The target was a DNA-binding domain-containing protein from Stappiaceae.

Target sequence: MESTRTPTEQSRLSPSSDHFTAYDAAHFSTYMQLLTFASDHASIDEMAQAVFGIDPATDPAHARQMVEAHLKRANWLLASGYKELFREAV

Starting minibinder sequence: SNYVEKIIELIKGFLKLVIELKEKGKSKEEIIEELEKRKKEYLKEYKDKEAVEDAYKFIIFILKSN

A model of the two together, with the target as the first chain:
């Protein structure tokens, strides 16, 4: 459900917009790190610790949410979002 | 700031090359070889080496994921 991503959840840091944003530009290297770890079959917990410095034993829900949200955004960039970069720069 | 400005420019340069090579009927392997050559050229031209590497990785991920 889209409504489960309400602003009251503090781990909602990556945008869910259909457009490339300033947040995406500032976190582009973060997306590349996540995609690299994922291609190497790293776990969510490994990515949370390596990329965000989140201890998955202490806050497993936050660790999962941070990784999943940013990885979902990175995958959107791969699938379609890169076309926005092409269009915006024209 | 310089990274952000350059990452977009670099991605567009790589993507234009991919489109051109696909129009010429090049294989994925041939396209990757040309992307590698272009990356080496960009590493000589641009001071922000991280932006060049990230743009290259992004294009490679696009090619390999679909």
């Amino acid at each position: 459900m889209e409504s489960t991503r309400t602003p009251t959840e503090q781990s909602r840091l990556s945008p869910s917009s259909d457009h490339f944003t300033a947040y995406d530009a500032a976190h582009f290297s973060t997306y590349m790190q996540l995609l690299t770890f994922a291609s190497d079959h790293a776990s969510i917990d490994e990515m949370a610790q390596a990329v965000f410095g989140i201890d998955p034993a202490t806050d497993p829900a936050h660790a999962r949410q941070m990784v999943e949200a940013h990885l979902k955004r990175a995958n959107w960039l791969l699938a379609s979002g890169y076309k926005e970069l092409f269009r915006e720069a024209v | 700031s310089n990274y952000v400005e350059k990452i977009i420019e670099l991605i567009k340069g790589f993507l234009k090359l991919v489109i051109e090579l696909k129009e010429k009927g090049k294989s994925k392997e041939e396209i990757i070889e040309e992307l590698e050559k272009r990356k080496k050229e960009y590493l000589k031209e641009y001071k922000d080496k991280e932006a060049v590497e990230d743009a290259y990785k992004f294009i490679i991920f696009i090619l390999k994921s679909n």

All structures and binding outcomes here were computed predictions, and none was checked by experiment.

## Variant 1: I11L

The edit I11L, in helix 1 of the binder, was predicted to improve binding over the starting design. Leucine lay against target F28 and L85, just as isoleucine had. The differences appeared earlier in the helix, where binder Y3 gained a hydrogen bond to the backbone of target S29, and binder I7 and I8 both reached target A25.

Leucine has the same volume as isoleucine but branches farther from the backbone, which generally suits a helix better. That may have let helix 1 settle more comfortably against the target. This variant became the template, the design on which further edits were made.

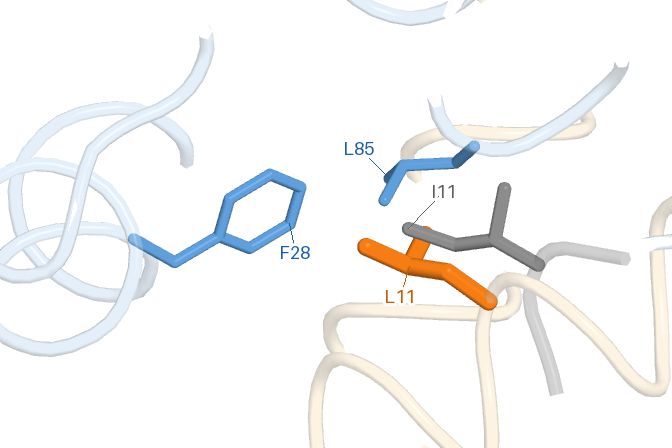
I11L beside target F28 and L85, with the old side chain in gray, the new one in orange and the target's residues in blue. The close-ups each come from a single predicted structure, whose polar contacts are dashed; the text follows the consensus of the predictions, so the two can differ.

## Variant 2: S65K

With S65K, near the end of binder helix 3, the variant ranked higher than the template. Serine had only grazed target L78, and lysine did no more, so the contacts did not explain the gain. Lysine is more at home in a helix than serine and also adds a positive charge, but any part played by either property was conjecture. The edit was kept, and the template now carried I11L/S65K.

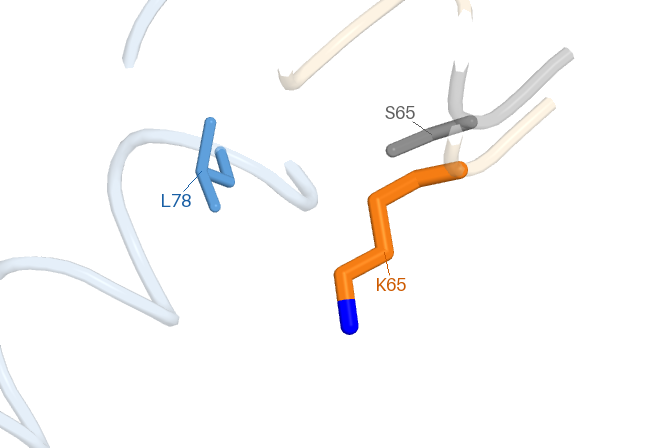
The S65K edit, shown with target L78.

## Variant 3: K12F

K12F, in binder helix 1, was expected to hurt. In the template, the lysine rested against target L85 and A89 and formed a salt bridge with target E88. Phenylalanine kept only a glancing contact with L85, although binder L15 gained contact with target F86.

Lysine can do two jobs at once, laying its hydrocarbon stem on a nonpolar surface while its charged tip pairs with an acid. The rigid, uncharged ring apparently replaced neither function. The template was unchanged.

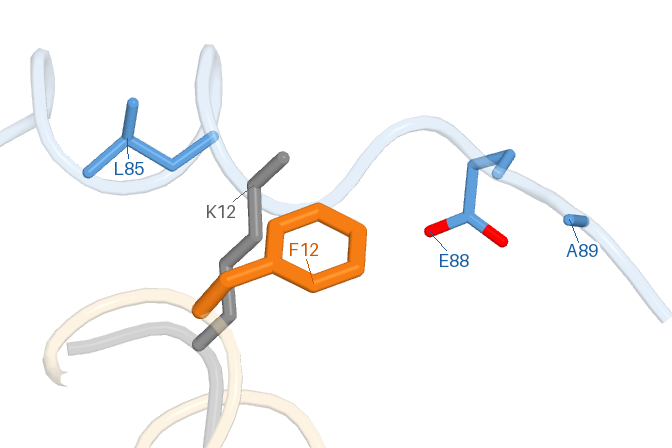
K12F with target L85, E88 and A89.

## Variant 4: I62T

The helix 3 edit I62T was predicted to destabilize the complex severely. Binder I62 had touched both L78 and Y82 of the target, whereas threonine reached only L78. Farther away, binder Y3 lost its packing and backbone hydrogen bond with target S29, binder K12 traded target A89 for F86, and binder D54 came into contact with target S29.

Threonine branches like isoleucine but is shorter and carries a hydroxyl group. It probably covered this hydrophobic patch poorly, and the distant changes suggested a shift in how the binder sat. The edit was discarded.

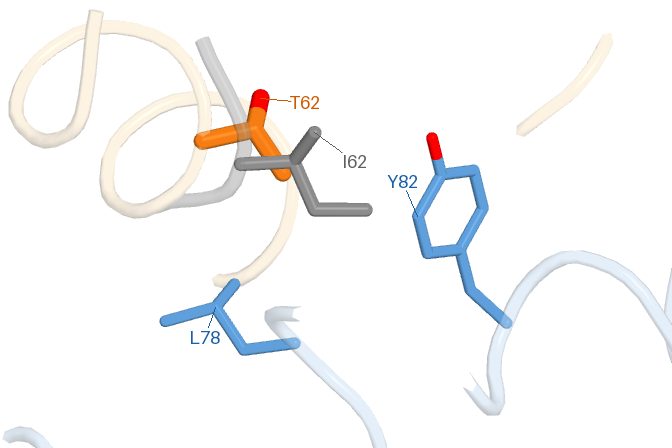
The I62T edit next to target L78 and Y82.

## Variant 5: K12T

The variant carrying K12T was expected to be a much weaker binder than the template. Threonine stayed in contact with target A89 but gave up both the packing against L85 and the salt bridge with E88. Binder V4 also lost touch with target A26.

As with phenylalanine, the replacement lacked the charge and flexible reach of lysine, a plausible common cause for the two results. The poor fit of threonine in helices may have added to the cost. K12 stayed in the template.

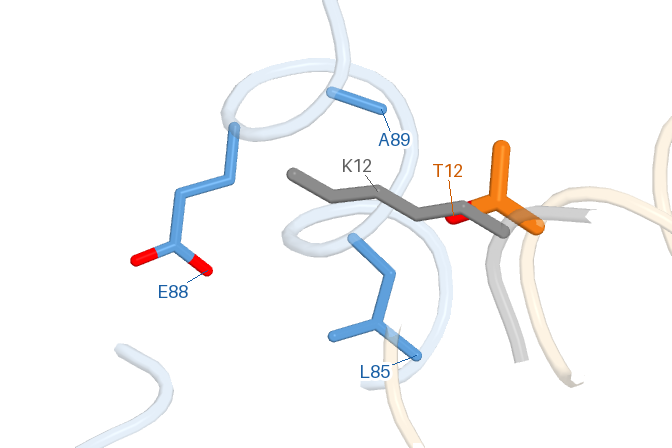
K12T, drawn with target L85, E88 and A89.

## Variant 6: I7L

I7L, in binder helix 1, was predicted to impair binding sharply. Both side chains leaned on target F28, so the direct contact offered no explanation. Elsewhere, binder Y3 lost its hydrogen bond and packing with target S29, and binder V4 lost target A26, while binder L11, K12 and L15 all gained contact with target F86.

The pattern suggested that a change of shape at position 7 repositioned the helix unfavorably. The same substitution had been expected to help at position 11, so even a conservative swap depended on its surroundings. The edit was dropped.

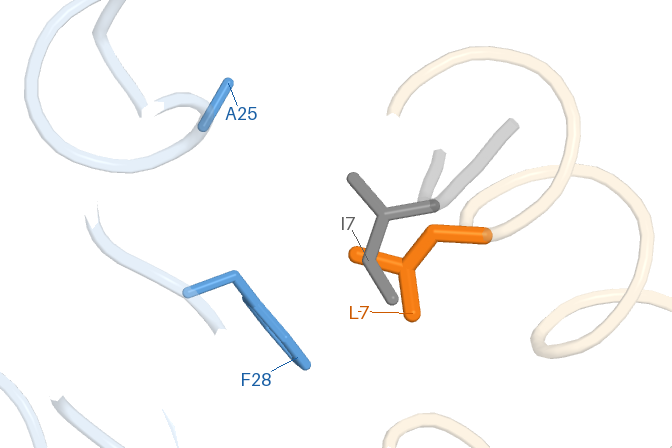
The I7L edit with target A25 and F28.

## Variant 7: F58L

The F58L variant ranked far lower than the template. From binder helix 3, F58 had spanned target F28, M32, L77, L78 and Y82, bridging two stretches of the target that are distant in sequence. Leucine held on to F28, M32 and L77 but fell short of L78 and Y82.

Binder Y3 and V4 also lost their contacts with target S29 and A26, respectively. New contacts from binder I8 to target L85 and from binder L11 to target F86 did not make up the difference. This broad, partly aromatic site seemed to need the full surface of a ring, and F58 was retained.

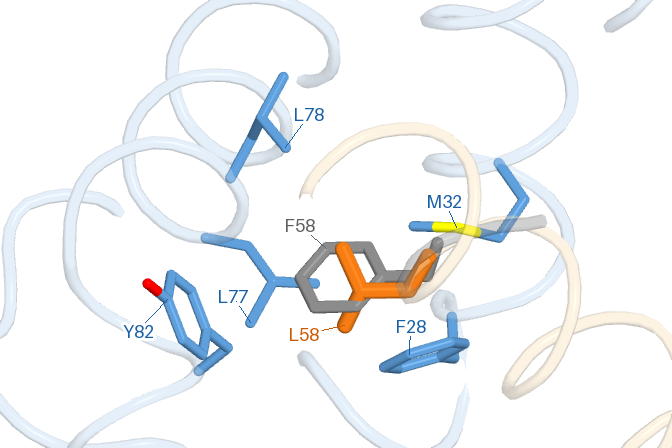
F58L among target F28, M32, L77, L78 and Y82.

## Variant 8: F61V

F61V, about a turn farther along helix 3, was expected to hurt badly. The phenylalanine had covered target M32, L35, S39 and L78, and valine reached only L78. With no contact changes elsewhere, the likely cause was local: valine is hydrophobic but too short to extend across to the target helix bearing M32, L35 and S39. The template kept F61.

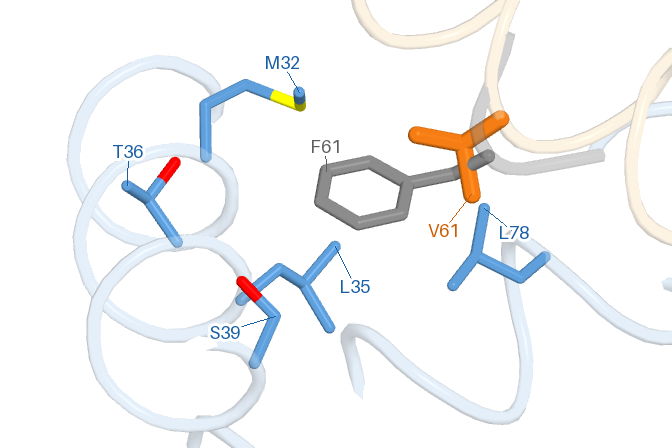
F61V with target M32, L35, T36, S39 and L78.

## Variant 9: I8F

A large loss of binding was predicted for I8F, in binder helix 1. Isoleucine had sat against target F20 and A25. Phenylalanine left both and met target L85 instead, while binder L15 picked up target F86.

The ring may have been too bulky for the space beside F20 and A25, and its new position was apparently a poor substitute. The edit was not carried forward.

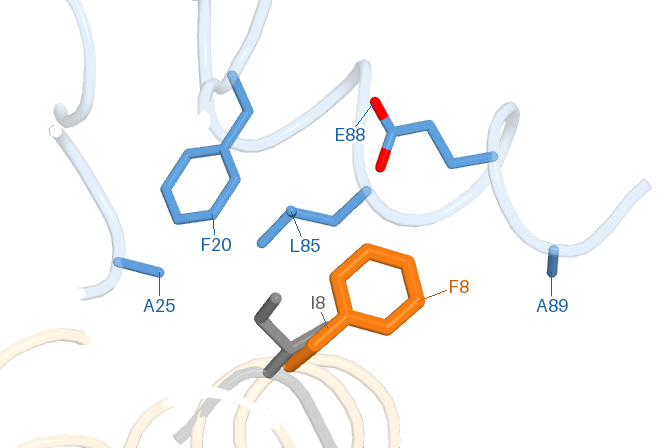
The I8F edit with target F20, A25, L85, E88 and A89.

## Variant 10: L11A

L11A was predicted to stabilize the complex relative to the template. Leucine had contacted target F28 and L85, whereas alanine contacted target F86. Its neighbors rearranged as well: binder V4 gained target F20, and binder I8 gained target L85 and F86. Binder Y3 lost its hydrogen bond and packing with target S29, and binder V4 lost target A26.

A small side chain that strongly favors helices may have let helix 1 sit where its other residues could pack better. The Y3 hydrogen bond had also vanished in several lower-ranked variants, but this result argued against blaming its loss alone. The variant became the template, with A11 and K65 carried forward.

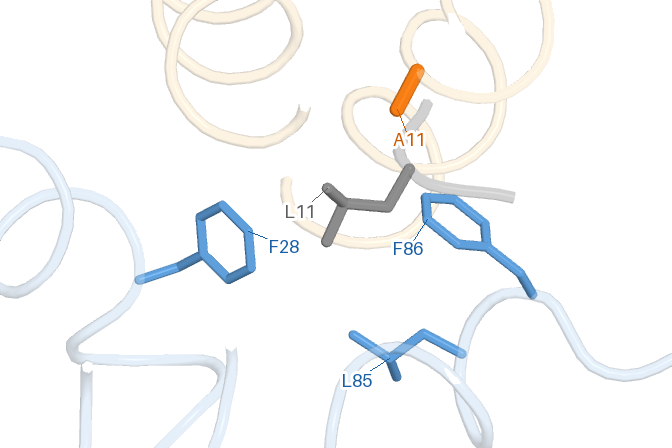
L11A beside target F28, L85 and F86.

## Variant 11: F61L

On the updated template, F61L was expected to give a far weaker binder. Here binder F61 lay across target L35, T36 and L78. Leucine preserved the contacts with L35 and L78 but missed T36, and binder D54 lost contact with target M32.

Although leucine reaches farther than valine, it lacks the flat face of phenylalanine. Hydrophobicity alone did not appear to satisfy this site, and the edit was set aside.

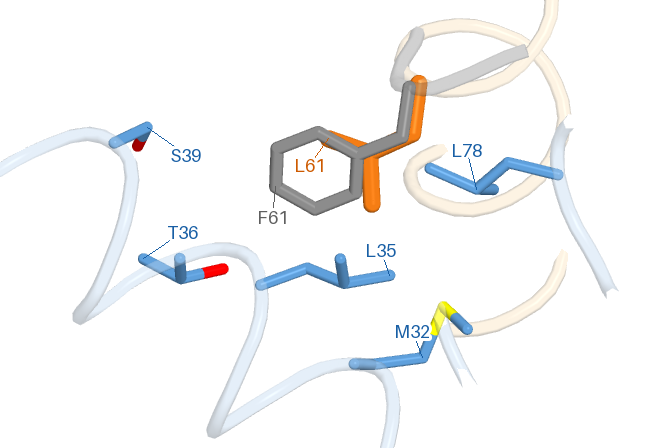
The F61L edit, shown with target M32, L35, T36, S39 and L78.

## Variant 12: F61V

F61V, this time made alongside A11, ranked far below the template. Phenylalanine had contacted target L35, T36 and L78, but the valine variant could not be placed reliably on the target, so its contacts could not be interpreted. The outcome agreed with variant 8 and suggested that the change in helix 1 had not relieved the dependence on F61. The template stood.

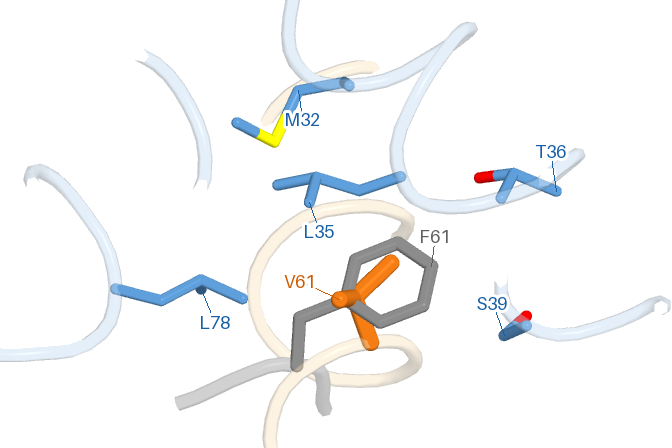
F61V in a close view with target M32, L35, T36, S39 and L78.

## Variant 13: A11Y

The edit A11Y was predicted to impair binding. Tyrosine touched target F86, as alanine had, and no other contacts changed, which left the cause unclear.

Across position 11, leucine had ranked above isoleucine, and alanine above both leucine and tyrosine. That order was consistent with a preference for residues that readily form helices and cause little crowding, though the two effects could not be separated. A11 was kept.

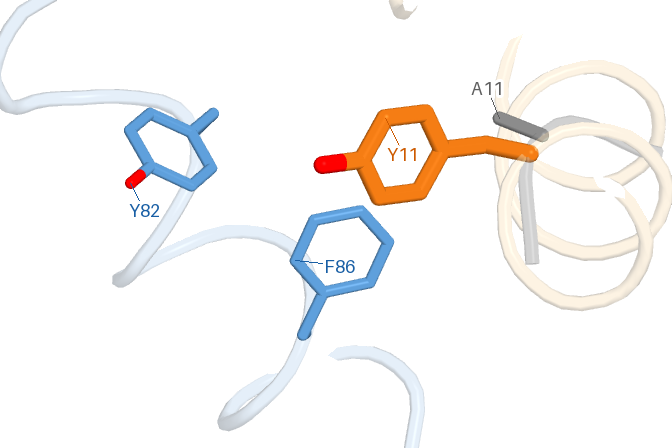
A11Y next to target Y82 and F86.

## Variant 14: F61W

With F61W, the complex was predicted to be strongly destabilized. Tryptophan maintained the contacts with target L35, T36 and L78 and added target M32. However, binder D54 lost its hydrogen bond and packing with target S29, and binder V4 lost target F20.

The larger ring may have wedged the binder away from its other points of attachment. Touching more of the target at one position did not make for a better interface overall, and the edit was rejected.

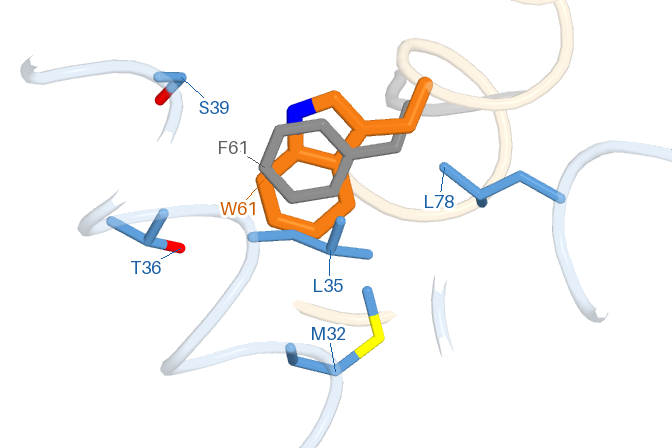
The F61W edit among target M32, L35, T36, S39 and L78.

## Variant 15: L15I

L15I, in binder helix 1, was expected to leave binding essentially unchanged. Either side chain rested on target F86, although binder K12 lost its own contact with that residue in the variant. Position 15 seemed indifferent to where the side chain branched, unlike position 7. With no advantage predicted, the template kept L15.

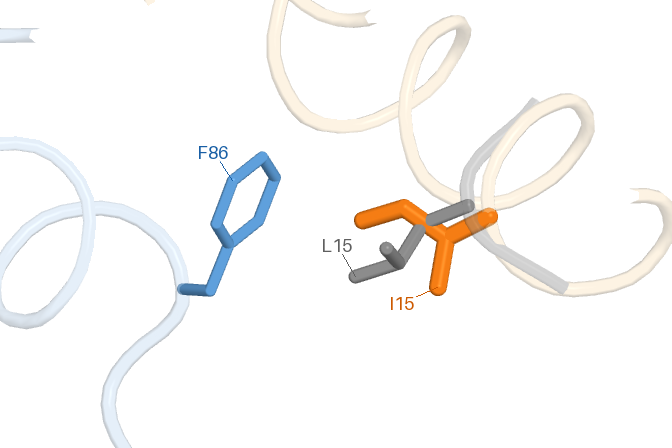
L15I with target F86.

## Variant 16: F61N

F61N was predicted to impair binding greatly. Asparagine remained near target L35 and L78 but lost T36, much as leucine had. It also placed a polar amide between nonpolar side chains, where shedding water is costly without a hydrogen-bond partner.

Smaller, larger and polar replacements had all ranked far lower, which pointed to a site closely matched to the size and shape of phenylalanine. The edit was not adopted.

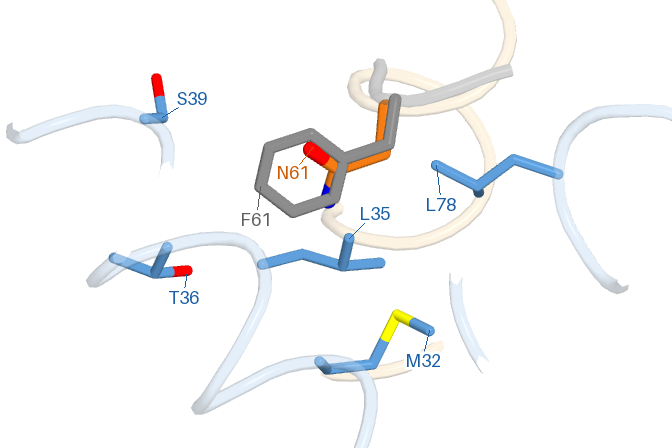
F61N, drawn with target M32, L35, T36, S39 and L78.

## The resulting design

The best design overall was variant 10, which differed from the start by I11A/S65K. It ranked far higher than the starting design, and its interface was predicted with confidence.

Final minibinder sequence: SNYVEKIIELAKGFLKLVIELKEKGKSKEEIIEELEKRKKEYLKEYKDKEAVEDAYKFIIFILKKN

In this model, binder K65 lay against target L78 and formed a hydrogen bond with target N75, a bond that had not been present when the lysine was introduced. Binder N66 formed a hydrogen bond to the backbone of target L78, and binder D54 formed one to target S29.

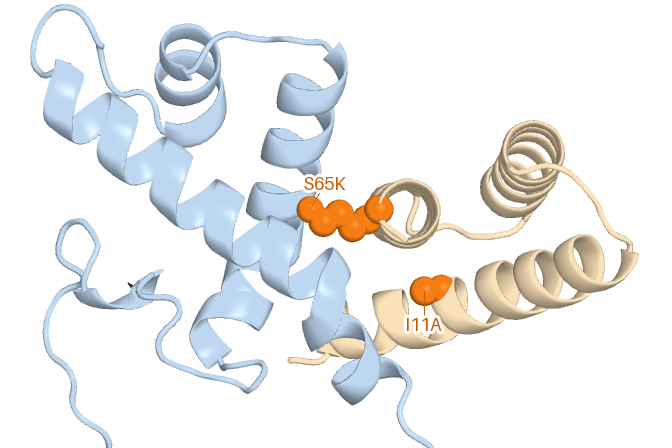
The whole final complex, with the target in pale blue, the binder in pale orange and the side chains that differ from the start as orange spheres.

## What the predictions favored

The predictions favored a binder that covered a mostly hydrophobic target surface with helices 1 and 3. In helix 3, they called for phenylalanine at 58, which in the final model reached target F28, M32, L77, L78, Y82, L85 and F86. They also called for phenylalanine at 61, against target L35, T36 and L78, and for a hydrophobic residue such as isoleucine at 62, against target L78 and Y82. At the end of that helix, lysine was preferred to serine at 65.

In helix 1, the favored residues were isoleucine at 7 against target F28, isoleucine at 8, and a small alanine at 11 beside target F86. Lysine was preferred at 12, although it was tested only while it paired with target E88, a salt bridge absent from the final model. Position 15 accepted either leucine or isoleucine.

The predictions argued against shrinking F58, making position 61 smaller, larger or polar, and putting a short polar residue at 62. In helix 1, they disfavored leucine at 7, threonine at 12, and the aromatic side chains tried at 8, 11 and 12.